# Reshaping a nanobody against aminodeoxychorismate/anthranilate synthase component II

The surface this nanobody covers is a patchwork of loops, strands and helices, where leucines and other hydrophobic side chains lie among charged ones. It belongs to aminodeoxychorismate/anthranilate synthase component II from Bacteroidota.

Target sequence: MILIVDNFDSFTYNLVDYFNQLGEECEVIRNDISPNVLDKGKYSALVLSPGPGKPEEAGYLMEFIKSFENELPILGICLGHQAIAKYFGADVKKAIKPMHGKLSGIHPLTEDELLEGINQAFNVVRYHSLVVGSLENTLLRPLASSNENENMIFKHQLLPIYGIQYHPEAALTEHGLKILSNWNAMVKRKSEGIENKL

Starting nanobody: QVQLVESGGGLVQAGGSLRLSCAASGFTISDYSTGWYRQAPGKQRELVAAIASNGGTHYADFVKGRFTISRGNAKNTVYLQMNSLSVEDTAVYYCATAEEDRPFFIDDLYWGQGTQVTVSS

This is the structural model for those sequences.
């Protein structure tokens, strides 16, 4: 079961629908519920939704990252991407140009399992006025960028953690379901193939 | 031959210190990100501290300023200085490196064999 932390986002249930299409059950909770009251053993992964405002002001969002970084695979989307970046010591700053539901070209910077079957530039829906920067001083590796060289995807090099700045759940985003399928395949491989060394 | 070898574990009293070493051979460790992980009996393996190829560091919250990760490039070695040890720090400690373009799963890292740290009260 996937845990989705809803940051009061209008489109959180588009994410739920995509994961349901991939055969996954989701539990949705809002960011005003403390992670400390959850049974962590119930979940196979954590998804951090889009949402308004700054990541440090979004209820328990930062605390969810802290509480789960060693427990579950984590995927952060838009606000969730920014929250992960901030937690790991990157900057969250104003975008060069705010995006209000516009299509934007992005391109892969390197190969990764998340991008399996995606090797060309593609168009995505973006809804944000903030972006991440200063990844070079962190354990977050950029995987894709916009034409303005703003980070659009990163991964953590040593933890099973990804961030996506754009909206893969938006209908006009190219490869939205494919990227979530690639991520979900990695989550399932961890659940089936990883031994708990004792 | 690519190899990581941990050393410096042992038995220590609570409040004591240990320095772990992760010696790399067959590759240049400073070209990669390296993490120290630990696994206590019956628990999942967890990241303790990490150092990026450019020298940026990250610590798990439970470290609370007690541990310091560093890298000796001349010795091709990553270190973990552990101070103010408590019984909860008892675990097998592993180092691992992330190769470029590798998947993010823990089983896709290149692992050492581990070194035991035991903290007695």
């Amino acid at each position: 079961m996937i845990l989705i932390v809803d940051n009061f986002d209008s489109f959180t249930y588009n994410l739920v629908d995509y994961f349901n299409q991939l055969g996954e059950e989701c539990e949705v909770i809002r960011n005003d519920i403390s992670p400390n009251v959850l049974d962590k053993g119930k979940y196979s992964a954590l998804v951090l939704s889009p949402g308004p405002g700054k990541p440090e002001e979004a209820g328990y969002l930062m605390e969810f990252i802290k509480s789960f970084e060693n427990e579950l695979p984590i995927l952060g989307i838009c606000l969730g991407h920014q929250a992960i970046a901030k937690y790991f010591g990157a900057d969250v700053k104003k975008a060069i140009k705010p995006m209000h539901g516009k299509l934007s070209g992005i391109h892969p910077l390197t190969e990764d399992e998340l991008l399996e079957g995606i090797n060309q530039a593609f168009n995505v829906v973006r809804y944000h006025s903030l972006v991440v920067g200063s990844l070079e001083n962190t354990l977050l590796r950029p995987l894709a960028s916009s034409n303005e060289n703003e980070n659009m995807i990163f991964k953590h090099q040593l933890l099973p953690i990804y961030g996506i700045q754009y909206h893969p759940e938006a209908a006009l985003t190219e490869h939205g379901l494919k990227i979530l399928s690639n991520w979900n395949a990695m989550v399932k491989r961890k659940s089936e193939g990883i031994e708990n060394k004792l | 031959q690519v190899q990581l070898v941990e050393s410096g574990g042992g038995l220590v009293q609570a409040g004591g210190s240990l320095r772990l070493s992760c010696a790399a051979s067959g590759f240049t460790i400073s070209d990669y990100s390296t993490g120290w992980y630990r696994q206590a009996p019956g628990k999942q393996r967890e990241l303790v501290a990490a150092i990026a190829s450019n020298g940026g560091t990250h610590y798990a919250d439970f470290v609370k300023g007690r541990f310091t990760i560093s890298r000796g490039n001349a010795k091709n070695t990553v270190y973990l200085q552990m101070n103010s040890l408590s019984v909860e720090d008892t675990a097998v400690y592993y180092c691992a490196t992330a190769e470029e373009d590798r998947p993010f799963f823990i089983d896709d890292l290149y692992w050492g064999q581990g070194t035991q740290v035991t903290v007695s009260s």

All structures and binding effects here are computed, not measured, and may be mistaken. Residues are numbered sequentially along each chain, not by an antibody scheme.

At the start, the nanobody's first binding loop, CDR1, places Ser33 against target Gln157 and Leu158. In CDR2, Ala50 and Ala52 cover target Leu139, while His58 meets target Glu69, Tyr87 and Phe88. CDR3 pairs Glu100 and Asp101 with target Arg141 and lays Phe104 and Phe105 around target Met186. This design is the current lead until a candidate improves on it.

## Glycine 56 to alanine, aspartate 101 to proline

The predicted effect is neutral, so neither change is kept. In CDR3, proline gives up the aspartate's salt bridge to target Arg141 and hydrogen bond to target Thr110. Ala56 in CDR2 only grazes the target. The lost polar contacts may be worth little, perhaps because water competes for them.

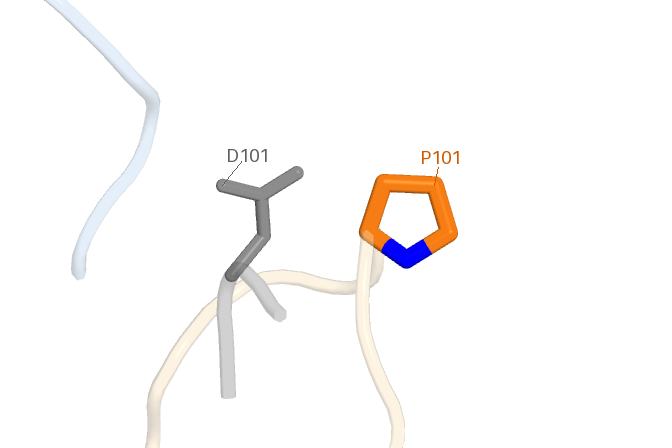
Aspartate 101 to proline, with the old binder overlaid on the new pose: old side chains are gray, new ones orange, and target residues, when near enough to draw, blue. The close-ups each come from a single predicted structure, whose polar contacts are dashed; some don't hold up in repeat predictions, and the text doesn't count them.

## Glycine 35 to valine, glutamate 100 to alanine, phenylalanine 105 to tryptophan, isoleucine 106 to methionine

By the model, this candidate is far less likely to bind. It cannot be placed reliably, so only the old contacts offer clues. Binder Ala100 cannot form the salt bridge to target Arg141, and a valine at binder position 35 may crowd nearby target Leu158.

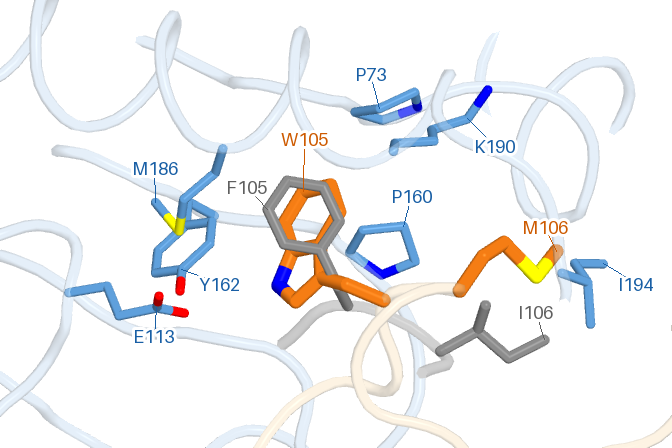
Phenylalanine 105 to tryptophan and isoleucine 106 to methionine, with target Pro160, Met186 and Lys190.

## Glycine 56 to alanine, glutamate 99 to leucine, glutamate 100 to aspartate, phenylalanine 105 to glycine

These changes are expected neither to help nor to hurt, and the current lead stays. In CDR3, the shorter Asp100 loses target Arg141, and Gly105 gives up the ring's contacts around target Met186. Possibly in compensation, binder Ala56 settles against target Asn137 and Thr138, and binder Phe104 exchanges target Trp183 for Val187.

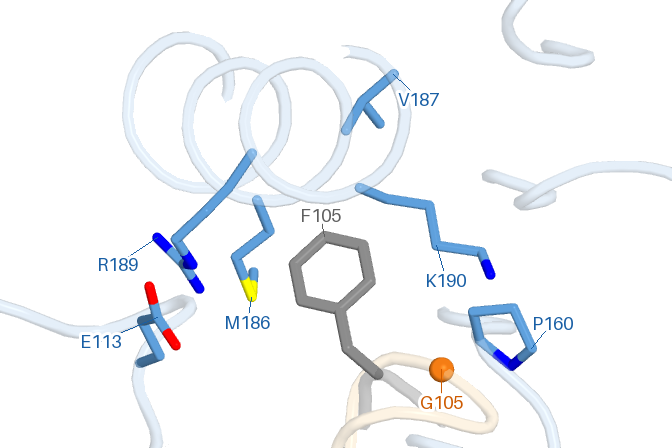
Phenylalanine 105 to glycine, with target Pro160, Met186 and Val187.

## Phenylalanine 105 to valine, aspartate 107 to proline

Predicted binding is about the same, and the pair is left behind. Val105 in CDR3 merely brushes target Glu113 and Arg189, while binder position 107 has no lasting contact before or after. Despite its broad contacts, the ring at 105 appears dispensable.

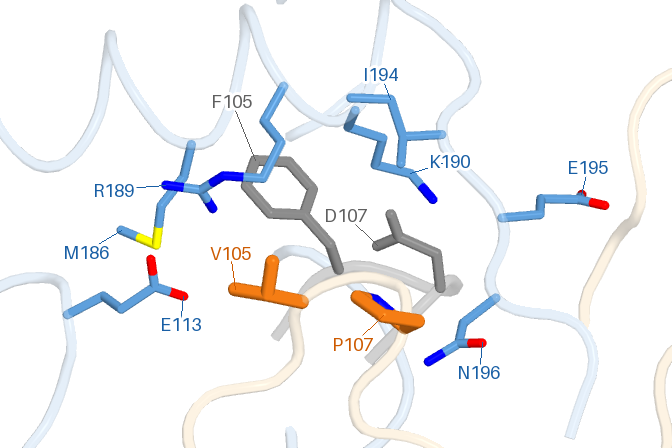
Phenylalanine 105 to valine and aspartate 107 to proline, with target Glu113, Met186 and Arg189.

## Serine 33 to glutamine, glycine 35 to glutamate, glutamate 100 to aspartate, phenylalanine 105 to tryptophan

The predicted effect is strongly negative, and no dependable complex emerges. In CDR1, the small Ser33 had hydrogen-bonded to target Gln157, with Gly35 lying beside target Leu158. Longer polar side chains may not fit there, although the CDR3 changes could also contribute.

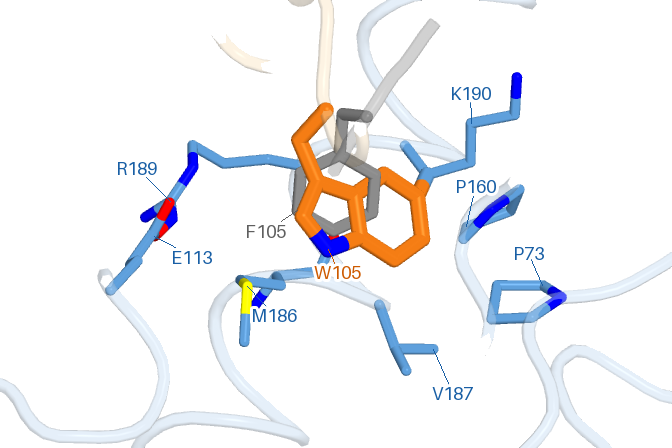
Phenylalanine 105 to tryptophan, with target Met186, Val187 and Lys190.

## Serine 33 to isoleucine, asparagine 54 to leucine

This pair is expected to hurt badly, leaving the nanobody's placement uncertain. Binder Ser33 had a hydrogen bond to target Gln157, and binder Asn54 to the backbone of target Glu136. Hydrocarbon side chains can make neither, and the branched isoleucine may also be too bulky.

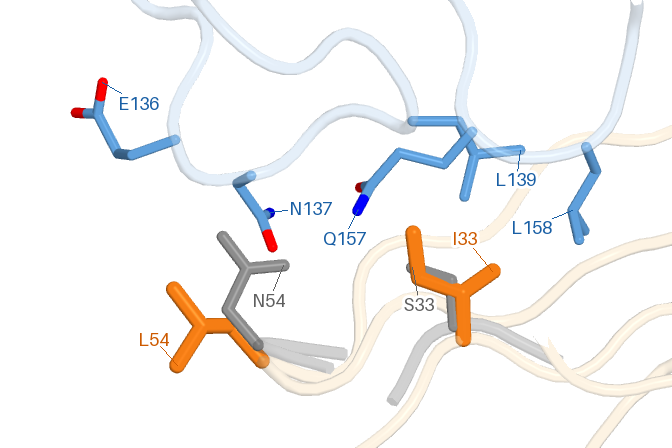
Serine 33 to isoleucine and asparagine 54 to leucine, with target Glu136, Gln157 and Leu158.

## Alanine 52 to tyrosine, proline 103 to glycine, phenylalanine 104 to tryptophan, aspartate 107 to asparagine

The model finds binding much less likely and settles on no clear arrangement. Binder Ala52 had rested on target Leu139, and binder Phe104 among target Pro160, Tyr162, Trp183 and Met186. Larger side chains could overfill either site, while glycine could loosen CDR3.

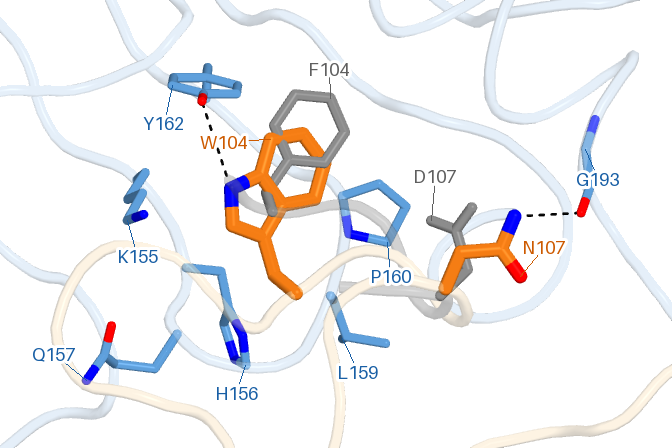
Phenylalanine 104 to tryptophan and aspartate 107 to asparagine, with target Leu159, Pro160 and Tyr162.

## Serine 33 to aspartate, alanine 50 to leucine, asparagine 54 to aspartate, aspartate 101 to glycine

Together these have a large negative predicted effect, with no trustworthy structure to explain it. Binder Leu50 may need more room against target Leu139 than alanine did. The new aspartates would also bring negative charge beside the target's hydrophobic Leu158 and acidic Glu136.

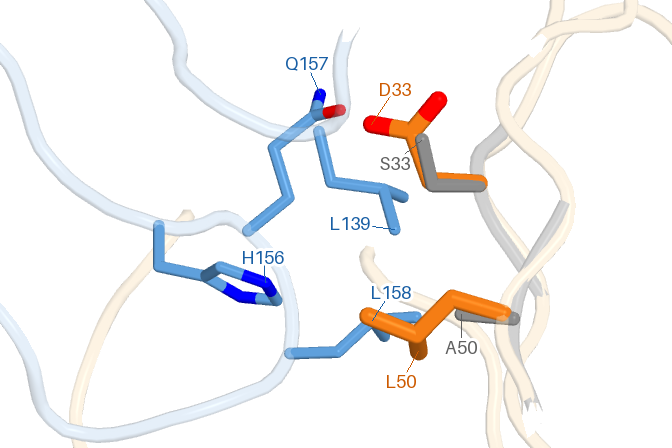
Serine 33 to aspartate and alanine 50 to leucine, overlaid on the earlier pose, with target Leu139, Gln157 and Leu158.

## Serine 33 to threonine, arginine 102 to tryptophan, proline 103 to glycine, aspartate 107 to glutamate

Binding becomes far less likely, by the model, and its geometry is unresolved. Binder Arg102 had made a backbone hydrogen bond to target Lys155. Tryptophan could in principle keep that bond, so an altered CDR3 shape or threonine's extra methyl group in CDR1 may be responsible.

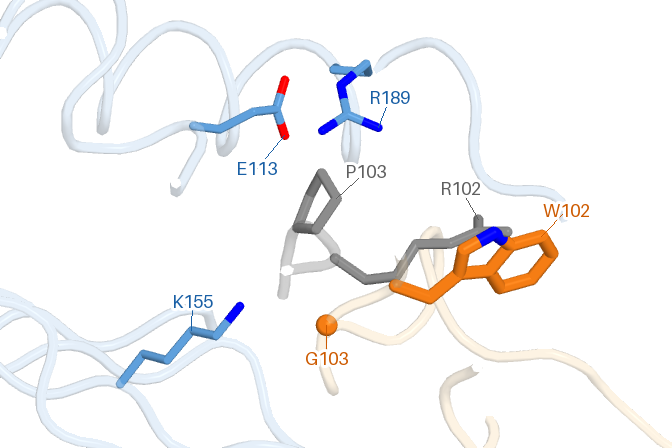
Arginine 102 to tryptophan and proline 103 to glycine, overlaid on the earlier pose, with target Glu113, Lys155 and Arg189.

## Serine 33 to glycine, histidine 58 to tyrosine, glutamate 100 to aspartate, leucine 109 to arginine

This set is expected to hurt greatly, and it yields no convincing complex. Binder Ser33 and Leu109 had both leaned on target Leu158. Removing one side chain and charging the other plausibly leaves that leucine poorly covered, while tyrosine may disturb the fit of CDR2.

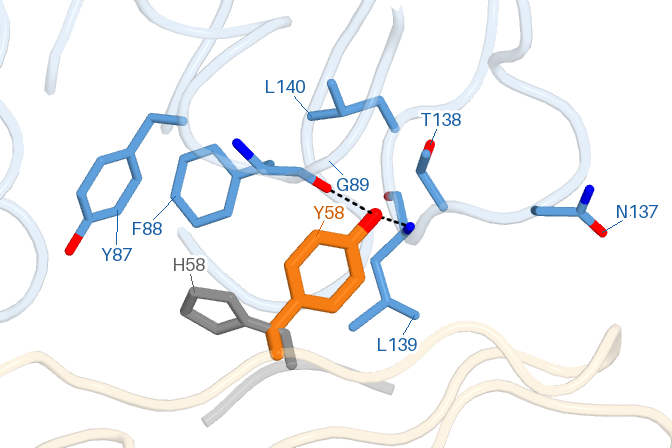
Histidine 58 to tyrosine, with target Tyr87, Phe88 and Leu139.

## Serine 53 to proline, proline 103 to lysine

The predicted effect is positive, and this candidate becomes the current lead. In CDR3, Pro103 had only skimmed target Lys155, whereas Lys103 forms a salt bridge with target Glu116. Pro53 comes just within reach of target Arg141 and may stiffen CDR2.

The nanobody also shifts: its Asn54 gains a hydrogen bond to target Asn137, and its Phe104 leaves target Pro160, Tyr162 and Trp183. A positive charge suits the acidic stretch around target Glu116, but either change could drive the gain.

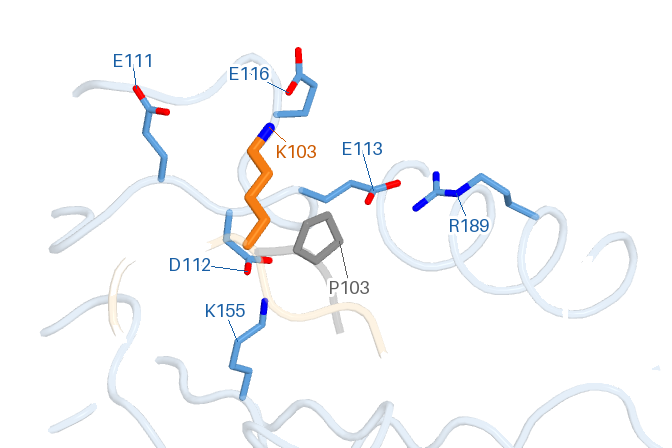
Proline 103 to lysine, with target Glu111, Asp112, Glu113 and Glu116.

## Serine 33 to alanine, glutamate 99 to leucine, aspartate 101 to proline, phenylalanine 105 to glycine

By the model, this candidate is more likely to bind, and all four changes carry forward. Binder Ala33 keeps serine's close fit against target Gln157 and Leu158. In CDR3, Asp101 had already lost its partners, and Pro101 now rests against target Arg141 with a backbone hydrogen bond to target Lys155. Binder Leu99 and Gly105 make little or no contact.

Nearby, binder Glu100 loses target Arg141, but binder Arg102 gains a salt bridge to target Glu111 and a backbone pairing with target Glu113. Binder Phe104 is back against target Pro160 and Tyr162. Rigid proline and flexible glycine may together let the loop follow the surface more closely.

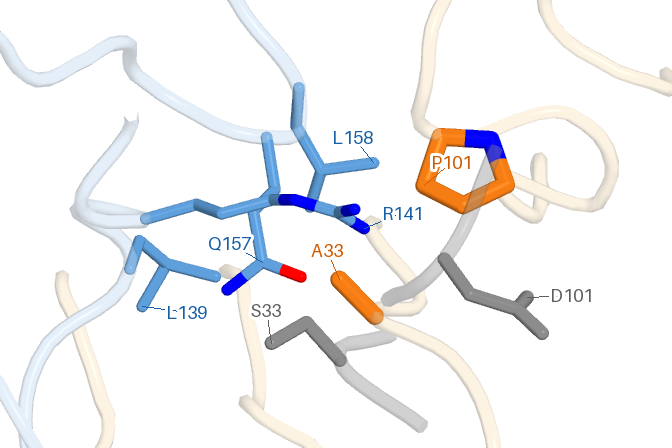
Serine 33 to alanine and aspartate 101 to proline, with target Arg141, Gln157 and Leu158.

## Glycine 35 to arginine, proline 101 to alanine, phenylalanine 104 to tyrosine, aspartate 107 to glycine

The predicted effect is sharply negative, and the new contacts cannot be read with confidence. Binder Arg35 would bring bulk and charge beside target Leu158. In CDR3, alanine removes the ring that met target Arg141, and tyrosine adds a hydroxyl to a largely hydrophobic contact. Any of these could be costly.

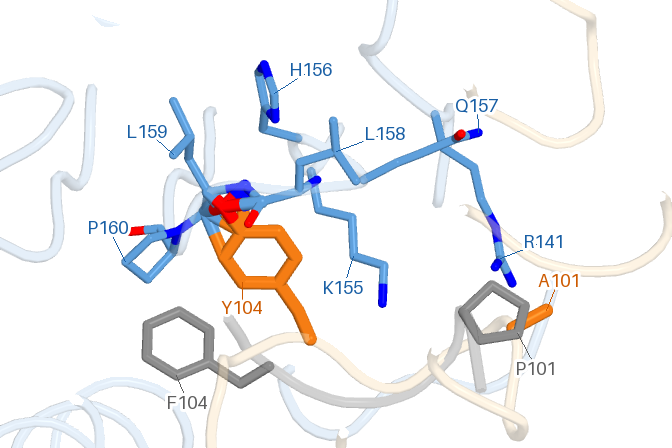
Phenylalanine 104 to tyrosine and proline 101 to alanine, with target Arg141, Lys155 and Pro160.

## Alanine 52 to valine, alanine 98 to asparagine, proline 101 to asparagine, aspartate 107 to tryptophan

These changes are expected to hurt. CDR3 does gain contacts: Asn98 hydrogen-bonds to target Gln157, and Trp107 spreads over target Pro73, Pro160, Met186 and Lys190. Binder Val52 still covers target Leu139.

However, the nanobody moves. Its His58 loses target Glu69 and Tyr87, its Asp61 no longer rests on target Lys66, and its Asn101 lacks proline's contact with target Arg141. The new contacts apparently do not repay these losses.

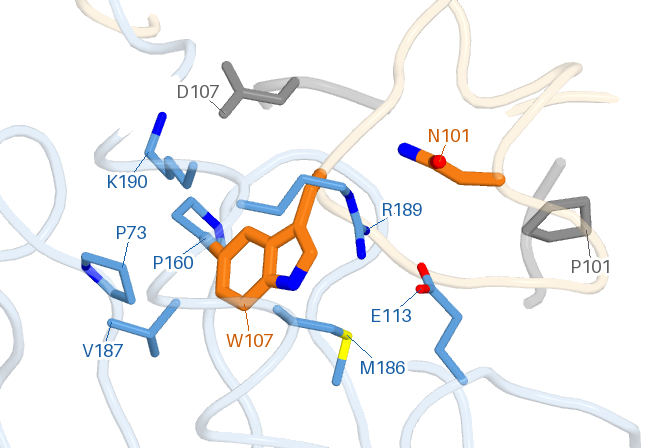
Aspartate 107 to tryptophan and proline 101 to asparagine, with the old binder overlaid on the new pose near target Pro73, Pro160 and Met186.

## Alanine 33 to tyrosine, threonine 57 to tryptophan, histidine 58 to tryptophan, phenylalanine 104 to isoleucine

The model rates this candidate far less likely to bind and cannot position it reliably. Large rings in CDR1 and CDR2 may crowd target Gln157, Leu139 and Phe88. Binder Ile104 also lacks the flat face that phenylalanine offered to target Pro160 and Tyr162.

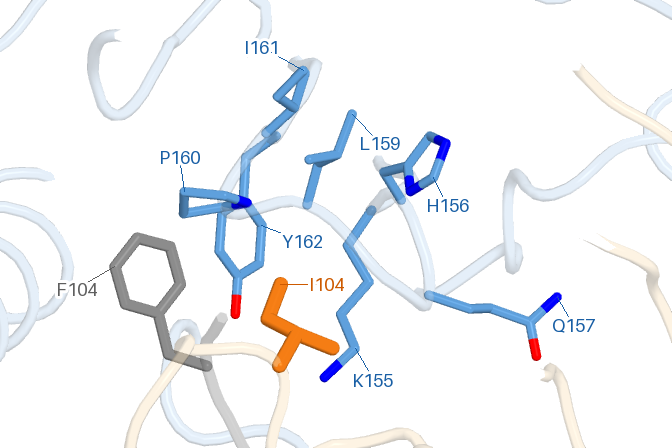
Phenylalanine 104 to isoleucine, overlaid on the earlier pose, with target Leu159, Pro160 and Tyr162.

## Asparagine 54 to isoleucine, histidine 58 to tyrosine

The predicted effect of this CDR2 pair is negative. Binder Ile54 lies against target Glu136 and Asn137 but loses asparagine's hydrogen bond to the target backbone. Binder Tyr58 still bonds to target Glu69 and touches Phe88, yet loses target Tyr87. Either loss could explain the decline.

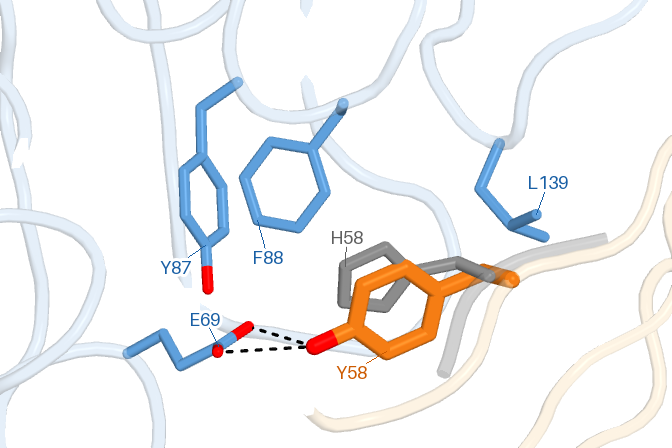
Histidine 58 to tyrosine, with target Glu69, Tyr87 and Phe88.

## Isoleucine 29 to leucine, glycine 56 to alanine, isoleucine 106 to leucine, aspartate 108 to glycine

This combination is expected to help and becomes the current lead. In CDR3, Gly108 removes a negative charge near target Glu113, and Leu106 finds a hydrophobic partner in target Leu198, where isoleucine had only glancing contacts elsewhere. Ala56 in CDR2 meets target Thr138, while Leu29 in CDR1 stays off the interface.

Binder Phe104 gains target Val187, though binder Leu109 loses target Leu158. Closer packing and less repulsion are plausible causes, but binder Asp107 now approaches target Glu113, so any charge relief is probably partial.

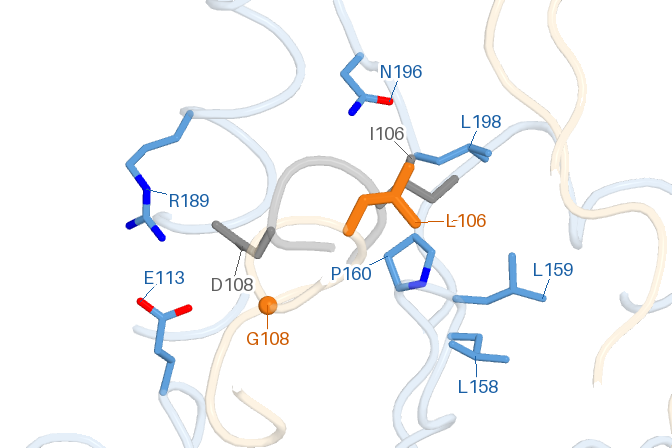
Isoleucine 106 to leucine and aspartate 108 to glycine, with target Glu113, Leu158 and Leu198.

## Alanine 33 to glutamine, alanine 50 to tyrosine, alanine 98 to tryptophan, proline 101 to aspartate

The predicted effect is strongly negative, with no credible bound arrangement. The binder's alanines had lain close to target Leu139, Gln157 and Leu158. Enlarging them together probably holds the surfaces apart, and losing proline may reshape CDR3.

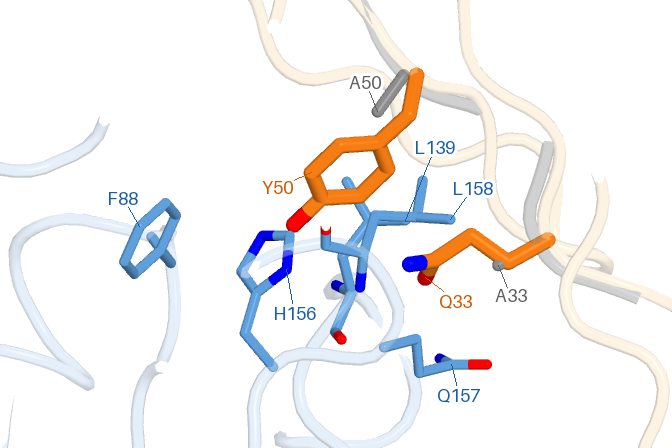
Alanine 33 to glutamine and alanine 50 to tyrosine, overlaid on the earlier pose, with target Leu139, Gln157 and Leu158.

## The resulting design and what the target wants

The best design carries Leu29, Ala33, Pro53, Ala56, Leu99, Pro101, Lys103, Gly105, Leu106 and Gly108. By the model, it is far more likely to bind than the starting nanobody, and its interface is confidently predicted.

Final sequence: QVQLVESGGGLVQAGGSLRLSCAASGFTLSDYATGWYRQAPGKQRELVAAIAPNGATHYADFVKGRFTISRGNAKNTVYLQMNSLSVEDTAVYYCATALEPRKFGLDGLYWGQGTQVTVSS

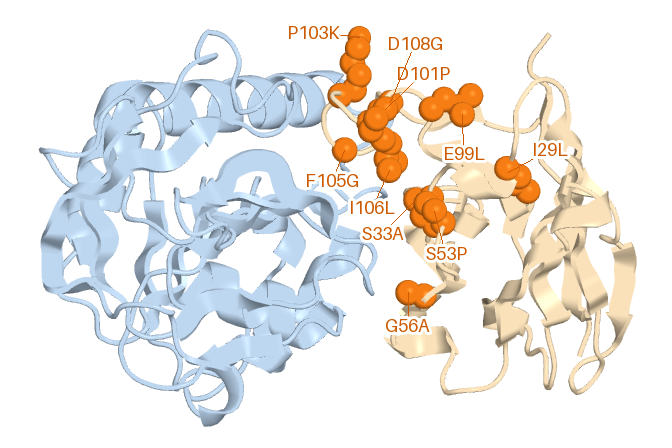
The whole final complex, with the target pale blue, the binder pale orange and side chains that differ from the start as orange spheres.

Because the changes always come in groups, preferences at single positions are inferences. The predictions favor small binder residues facing target Leu139, Gln157 and Leu158: alanine or serine at 33, glycine at 35, and alanine at 50 and 52. They also favor keeping binder Asn54 for its bond to the target Glu136 backbone, and binder His58 for its combined polar and ring contacts with target Glu69, Tyr87 and Phe88. Framework Tyr37 and Leu47 bond to target Leu158 and Asn70, respectively, but are never varied.

In CDR3, the predictions favor Phe104 on the hydrophobic patch around target Pro160, Tyr162 and Met186. Around it, the preferred loop has proline at 101, basic residues at 102 and 103 near the target's acidic stretch, leucine at 106, and glycine at 105 and 108.

They argue against bulk or charge at the small CDR1 and CDR2 positions, glycine at binder position 33, hydrophobic replacements for binder Asn54, and exchanging binder Phe104 even for another aromatic residue.